The target is a polyketide cyclase/dehydrase from Bacteroidota, or possibly one domain of it.

Target sequence: MIATFFIYEQFEYDTNRTRNKNIGDMNIPINKNAPVQSSFNIYIDAPKEKVWGLLTNINDWPNWQSDITQAILNQDLGEGVAFKWKAGGLSFNSQIHTMIPEEKLGWTGNTIGAKAIHNWFLSSAGKGTEVYVEESLQGVFPNLFTGYFQKNLDKGVQKNLMELKLVSEK

The starting design is a 71-residue helical minibinder: MASLARFVRRLFSEDSEDAFEILEGMDPEELLRRAREQYPLVKNSGDEKTRKILARIIEVAEEKIRRERRQ

The predicted pose of the binder on its target:
């Protein structure tokens, strides 16, 4: 099913499931009471300045994130800024809640029957970058289909991290 | 996220076996109870896309229950 593109079939996912790393300083933490939560990290062999530039260039997301068909940011990125994006046939309305350059990017996402909080953390690791992601997903459909959405969120976060790694290391 | 769009597409498939497969591994009576509990809240909110999907979930769960009771 998810013929995760052959690139993923050629590589083991270089992601690790991580437990709560006691990471603070997001304006909106993930919802610890949400029925669906996911967190992973990955090492990217690229400087964090490059990784950050790729992550925050929201208008370019469709060019390297295979699940994203559209992303529209109409102003400079910053806390409080809204943007829209489409993935998997669903439309998302998002707002940046946290932006600390080269360290933290957090946004909310609203789509049909679901709300998400996306929290991305970057830190230097030698010459490369450690990226940690946590996300929570709540709403009527995550509540009804918790197992299905948990499996798909875990796969989606891992894919997002791997694609960021691939584009960053080019 | 690609999985959510496929989830919805299979739920509305003309082939009822595709819709039943989405519910595989779930207790359809518990799903129906929970979905019916949420339905008036979603309806009253005016979120028509969510309401239609929830109505289809209820319909598929009801049909799955009917099939299981005839065995």
């Amino acid at each position: 099913m998810i013929a995760t593109f052959f690139i993923y079939e050629q590589f083991e996912y270089d992601t690790n499931r991580t437990r709560n790393k006691n990471i603070g300083d997001m304006n909106i933490p993930i919802n610890k009471n949400a029925p669906v939560q996911s967190s992973f990290n990955i090492y990217i062999d690229a400087p964090k300045e490059k990784v950050w530039g790729l992550l925050t260039n929201i208008n370019d997301w469709p060019n390297w994130q295979s699940d994203i068909t559209q992303a529209i940011l109409n102003q400079d990125l910053g806390e409080g800024v809204a943007f829209k994006w489409k993935a998997g046939g669903l439309s998302f309305n998002s707002q940046i809640h946290t932006m600390i350059p080269e360290e933290k990017l957090g946004w909310t996402g609203n789509t049909i029957g679901a709300k998400a909080i996306h929290n991305w953390f970057l830190s230097s690791a030698g010459k490369g970058t450690e990226v940690y992601v946590e996300e929570s997903l709540q709403g009527v459909f995550p509540n009804l289909f918790t197992g299905y959405f948990q499996k798909n969120l875990d796969k989606g976060v891992q894919k997002n991290l791997m694609e960021l790694k691939l584009v960053s290391e080019k | 996220m690609a999985s959510l769009a496929r989830f919805v597409r299979r739920l509305f498939s003309e082939d009822s076996e595709d819709a039943f497969e989405i519910l595989e591994g779930m207790d359809p009576e518990e799903l129906l109870r929970r979905a019916r509990e949420q339905y008036p809240l979603v309806k009253n909110s005016g979120d028509e896309k969510t309401r239609k999907i929830l109505a289809r979930i209820i319909e598929v769960a009801e049909e799955k229950i009917r099939r299981e009771r005839r065995q």

The site on the target is largely nonpolar. One side is a helical stretch carrying V140, F141, L144, Y148 and F149, with F145 in a linking loop. The other is made of strands and loops bearing L90, F92, T111, I112 and G113. Nothing here is measured in a lab: structures and outcomes alike are computed. Every edit is made in the binder, and each trial is compared with the baseline, the best design so far.

Trial 1 makes L4I and I53V. Judged against the starting design, this variant's predicted hold is firmer. In helix 1, L4 rests on the target's L90 and F149, whereas I4 reaches T111, A114, F141 and F149. In helix 4, the shorter V53 keeps target F141 and adds I112. Both branched side chains may fit this greasy surface better, though their shares cannot be separated. Both enter the baseline.

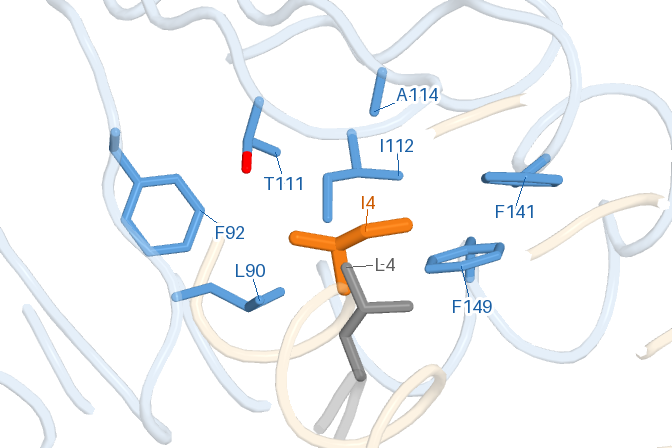
L4I, with the old side chain gray, the new one orange and target residues blue, including L90, T111, A114, F141 and F149. These views use one predicted model apiece and draw its polar contacts as dashes; the discussion ignores those that don't recur across predictions.

Trial 2 makes K49A and I57A in helix 4, and the variant is predicted to bind much like the baseline. Alanine at 49 all but loses target I112, and alanine at 57 leaves F141 and F145. Meanwhile the binder's M1 and S3 gain hydrogen bonds, which may compensate. The baseline stays.

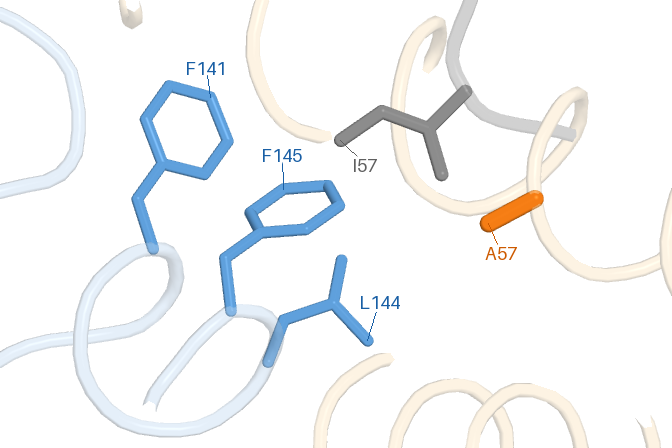
I57A beside target F141, L144 and F145.

Trial 3 makes L31I and A35E in helix 3. For predicted binding, the pair is very harmful. L31 lies against target L144 and F145, while I31 only grazes F145. Residue 35 hardly meets L144 in either form, but glutamate brings a charge near that nonpolar side chain. Lost packing or the new charge could be responsible, and neither edit is kept.

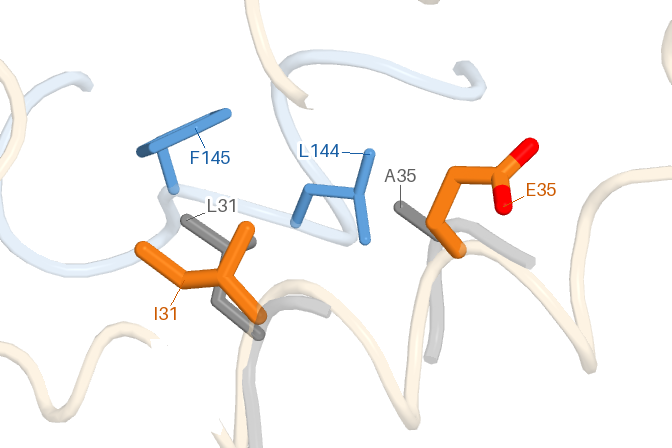
L31I and A35E near target L144 and F145.

Trial 4 makes A5S and F7Y in helix 1. Against the baseline, the predicted hold is far looser. Residue 5 trades target G88 and L90 for G89. F7 nestles among the target's F141, F145, Y148 and F149, but Y7 retains only F145. A hydroxyl is costly to bury without a partner, so it may unseat the ring, although the serine could also contribute. Both are dropped.

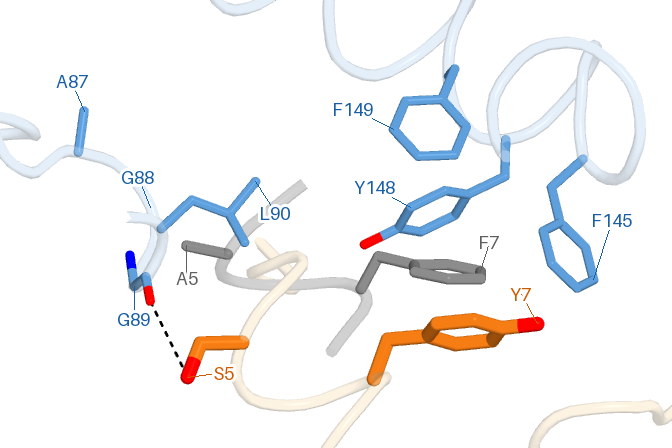
A5S and F7Y with target G88, G89, L90, F145, Y148 and F149.

Trial 5 makes Q38A and R51A, and the variant is predicted to bind more tightly. In helix 3, shortening Q38 nearly removes its contact with target V140. Residue 51, in helix 4, has no steady target contact before or after. The contacts do not explain the gain, though alanine does favor helices. Both edits join the baseline.

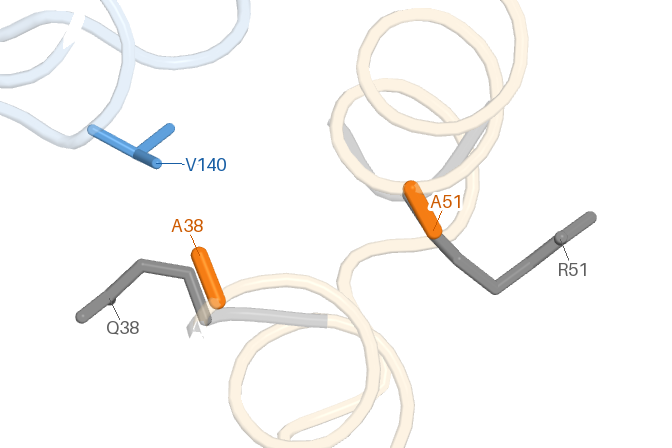
Q38A and R51A, shown with target V140.

Trial 6 makes R6D and R9T in helix 1. For predicted binding, the pair is beneficial. R6 forms a salt bridge with target D67, whereas D6 hydrogen-bonds to Y148, as the backbone of the binder's F7 now does too. Residue 9 only brushes target G88 either way. Anchoring the helix at Y148 may be worth more than the salt bridge. Both edits are carried forward.

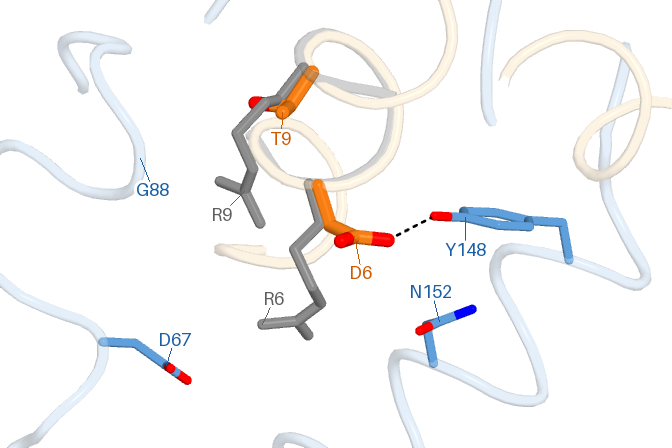
R6D and R9T with target D67, G88, Y148 and N152.

Trial 7 makes L41A and T50I. The predicted hold is much looser than the baseline's. Residue 41, in helix 3, has no steady target contact in either form. In helix 4, T50 hydrogen-bonds to the backbone of target G113; isoleucine adds packing on I112 but has no hydroxyl to keep that bond. The binder's M1 also leaves target G109, N110 and T111. The lost bond is a plausible cause, though L41A could disturb the binder's own fold. Neither is kept.

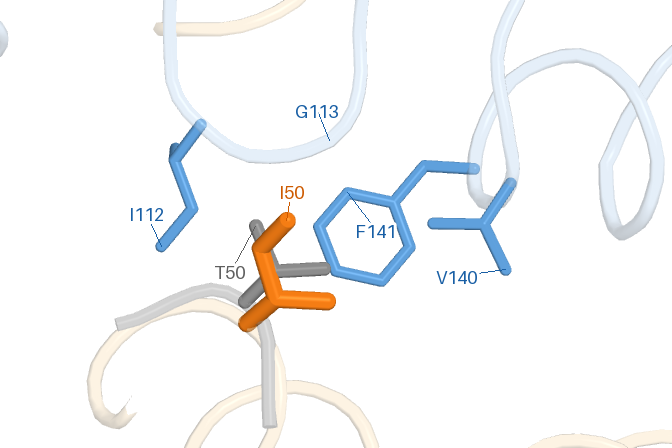
T50I beside target I112, G113 and F141.

Trial 8 makes S3P and I57A, and predicted binding is about unchanged. Proline, often tolerated at the start of a helix, keeps target F149 and N152 and adds L153. A57 keeps F145 but loses F141. With trial 2, this suggests that a large side chain at 57 is dispensable. The baseline stands.

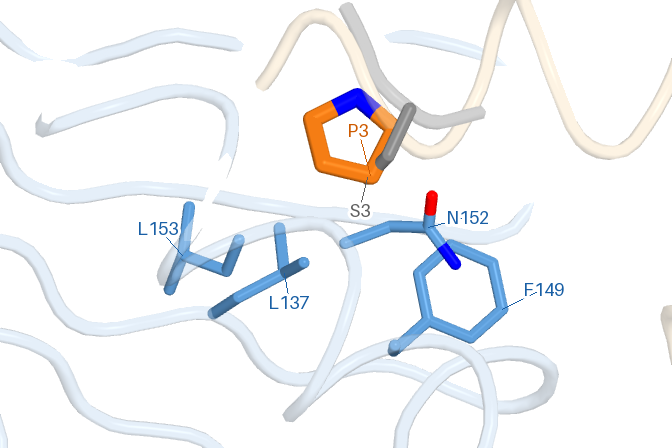
S3P near target L137, F149, N152 and L153.

Trial 9 makes M26Y and T50I. For predicted binding, the pair is strongly harmful. In the loop after helix 2, Y26 keeps methionine's contact with target F145, adds Y148 and hydrogen-bonds to the target backbone. But I50 again loses the bond to G113, and the binder's M1 again sheds contacts. The repeat points toward T50I, without clearing the tyrosine. Both are discarded.

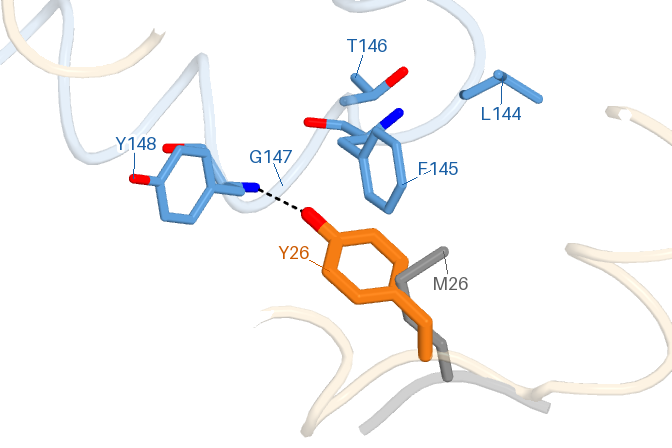
M26Y beside the target stretch from L144 to Y148.

Trial 10 makes M26L and V53I. The variant's predicted hold is far looser. L26 still lies on target F145, and I53, the starting residue restored, keeps F141 and adds I112. The binder's M1 loses its backbone hydrogen bond to target E135. The local contacts do not account for so large a drop, and the baseline stays.

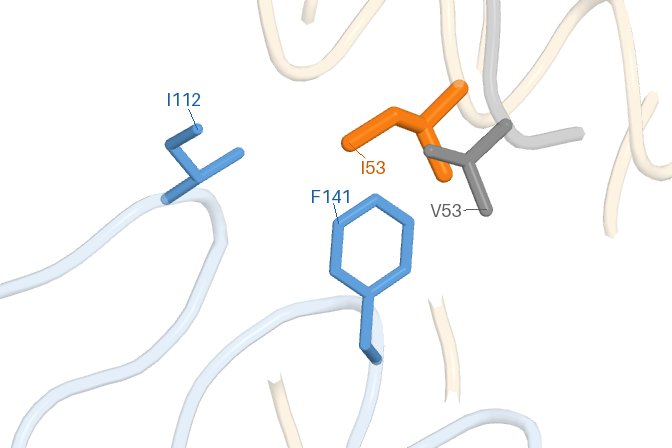
V53I with target I112 and F141.

Trial 11 makes D6E and F7H, and the variant is predicted to bind much more loosely. The longer E6 loses the hydrogen bond to target Y148. H7 bonds to and rests on Y148 but abandons F141, F145 and F149. The binder shifts on the target, and its M1 leaves G109 through T111. As in trial 4, a more polar ring seems ill suited to this aromatic cluster, though D6E may share the blame. Neither is kept.

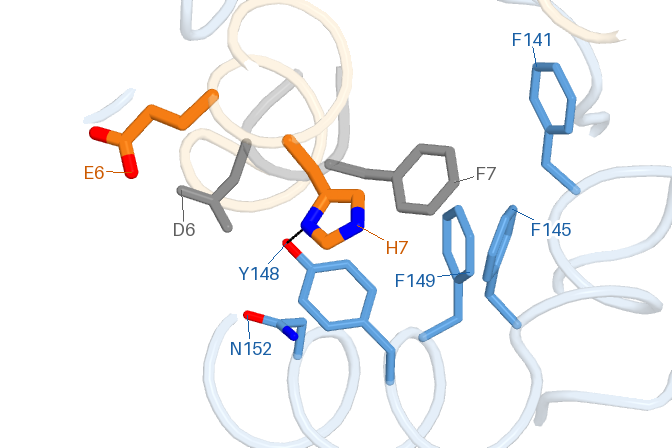
F7H and D6E among target F141, F145, Y148, F149 and N152.

Trial 12 makes R10M and L54Y. For predicted binding, the pair is severely harmful. Beforehand, R10 in helix 1 only skims target Y148, while L54 in helix 4 sits on V140 and F141. The variant cannot be placed on the target with confidence, so there are no new contacts to read. Crowding by tyrosine is one guess. Both edits are dropped.

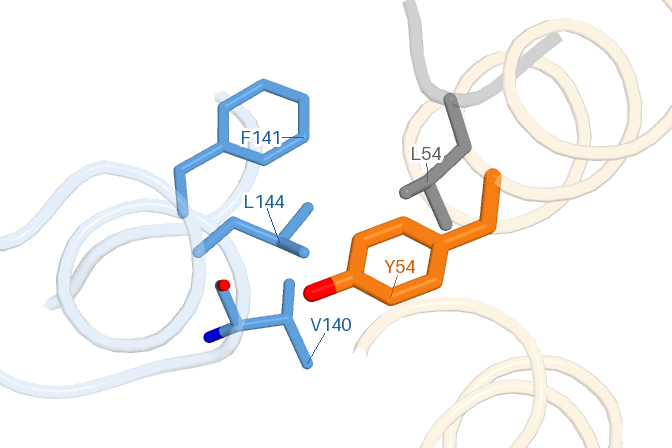
L54Y with target V140, F141 and L144.

Trial 13 makes S3T and L31V. Against the baseline, the predicted hold is neither firmer nor looser. T3 adds target L153, as proline did, and V31 keeps F145. Since branched valine is tolerated here, branching alone is unlikely to explain trial 3, which casts some suspicion on A35E. The baseline is unchanged.

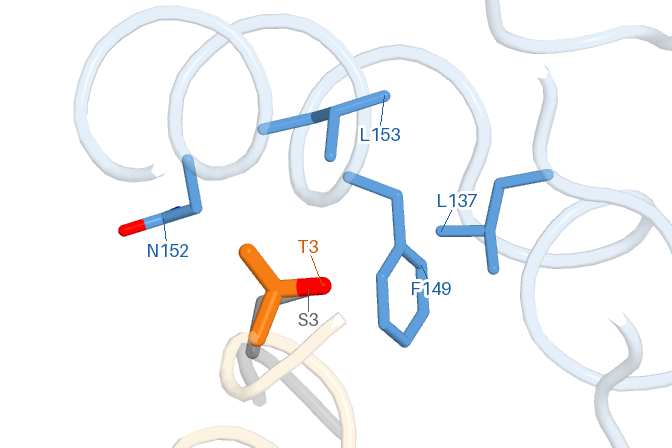
S3T near target L137, F149, N152 and L153.

Trial 14 makes L54W and I57L, and the variant is predicted to bind far more loosely. W54 keeps target V140 and F141 and adds L144, while L57 loses F141. The binder's R34 loses its hydrogen bond to the backbone of target N143. Since A57 also gave up F141 without evident cost, tryptophan's bulk is the likelier culprit. Neither edit is kept.

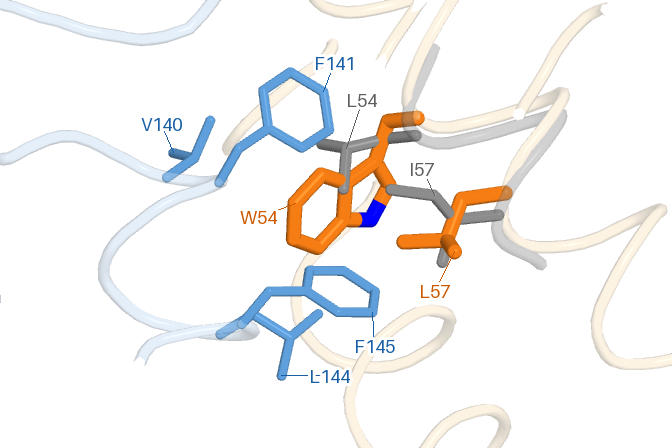
L54W and I57L with target V140, F141, L144 and F145.

Trial 15 makes L41F and L54I. For predicted binding, the pair is inconsequential. F41 makes no steady target contact, and I54 covers target V140 and F141 just as leucine does. Position 54 thus seems to accept a similarly sized aliphatic side chain more readily than a large ring. The baseline stays.

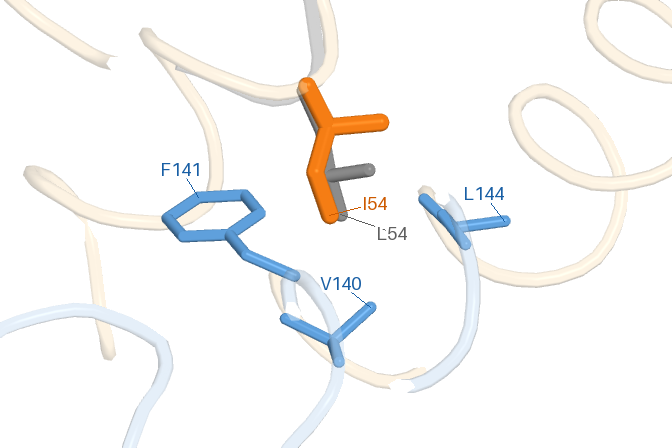
L54I beside target V140, F141 and L144.

The best design overall is the one from trial 6, carrying L4I, R6D, R9T, Q38A, R51A and I53V. It is predicted to bind far better than the start, with a confidently modelled interface.

Final sequence: MASIADFVTRLFSEDSEDAFEILEGMDPEELLRRAREAYPLVKNSGDEKTAKVLARIIEVAEEKIRRERRQ

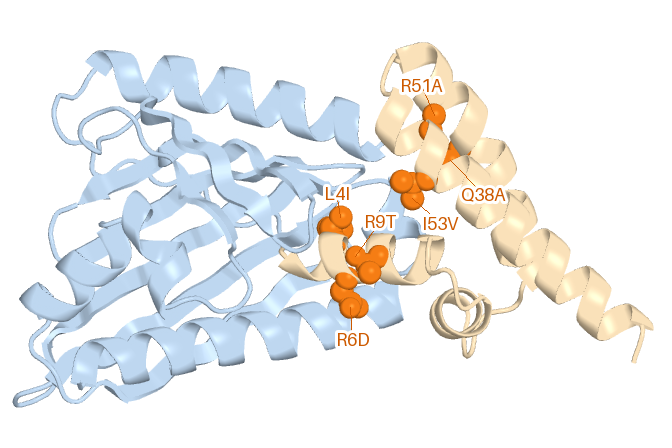
The whole final complex, with the target pale blue, the binder pale orange and the side chains that differ from the start as orange spheres.

Because the edits come in pairs, what this target wants from a binder remains an inference. In helix 1, the predictions favor phenylalanine at 7 within the target's cluster of F141, F145, Y148 and F149, isoleucine at 4 against the strands, and a short aspartate at 6 bonding to Y148. The binder's M1 lies along the target's strands, and several variants with weaker predicted binding loosen it.

Elsewhere, they favor threonine at 50 bonding to target G113, valine at 53 on F141, and leucine or isoleucine at 54 on V140 and F141. They also favor keeping methionine at 26 and leucine or valine at 31 against target F145, with R34 bonding to the backbone of N143. Binder positions 3, 49 and 57 look more forgiving. The predictions argue against polar rings at 7, bulky aromatics at 54, giving up the hydroxyl at 50 and, more tentatively, a negative charge at 35.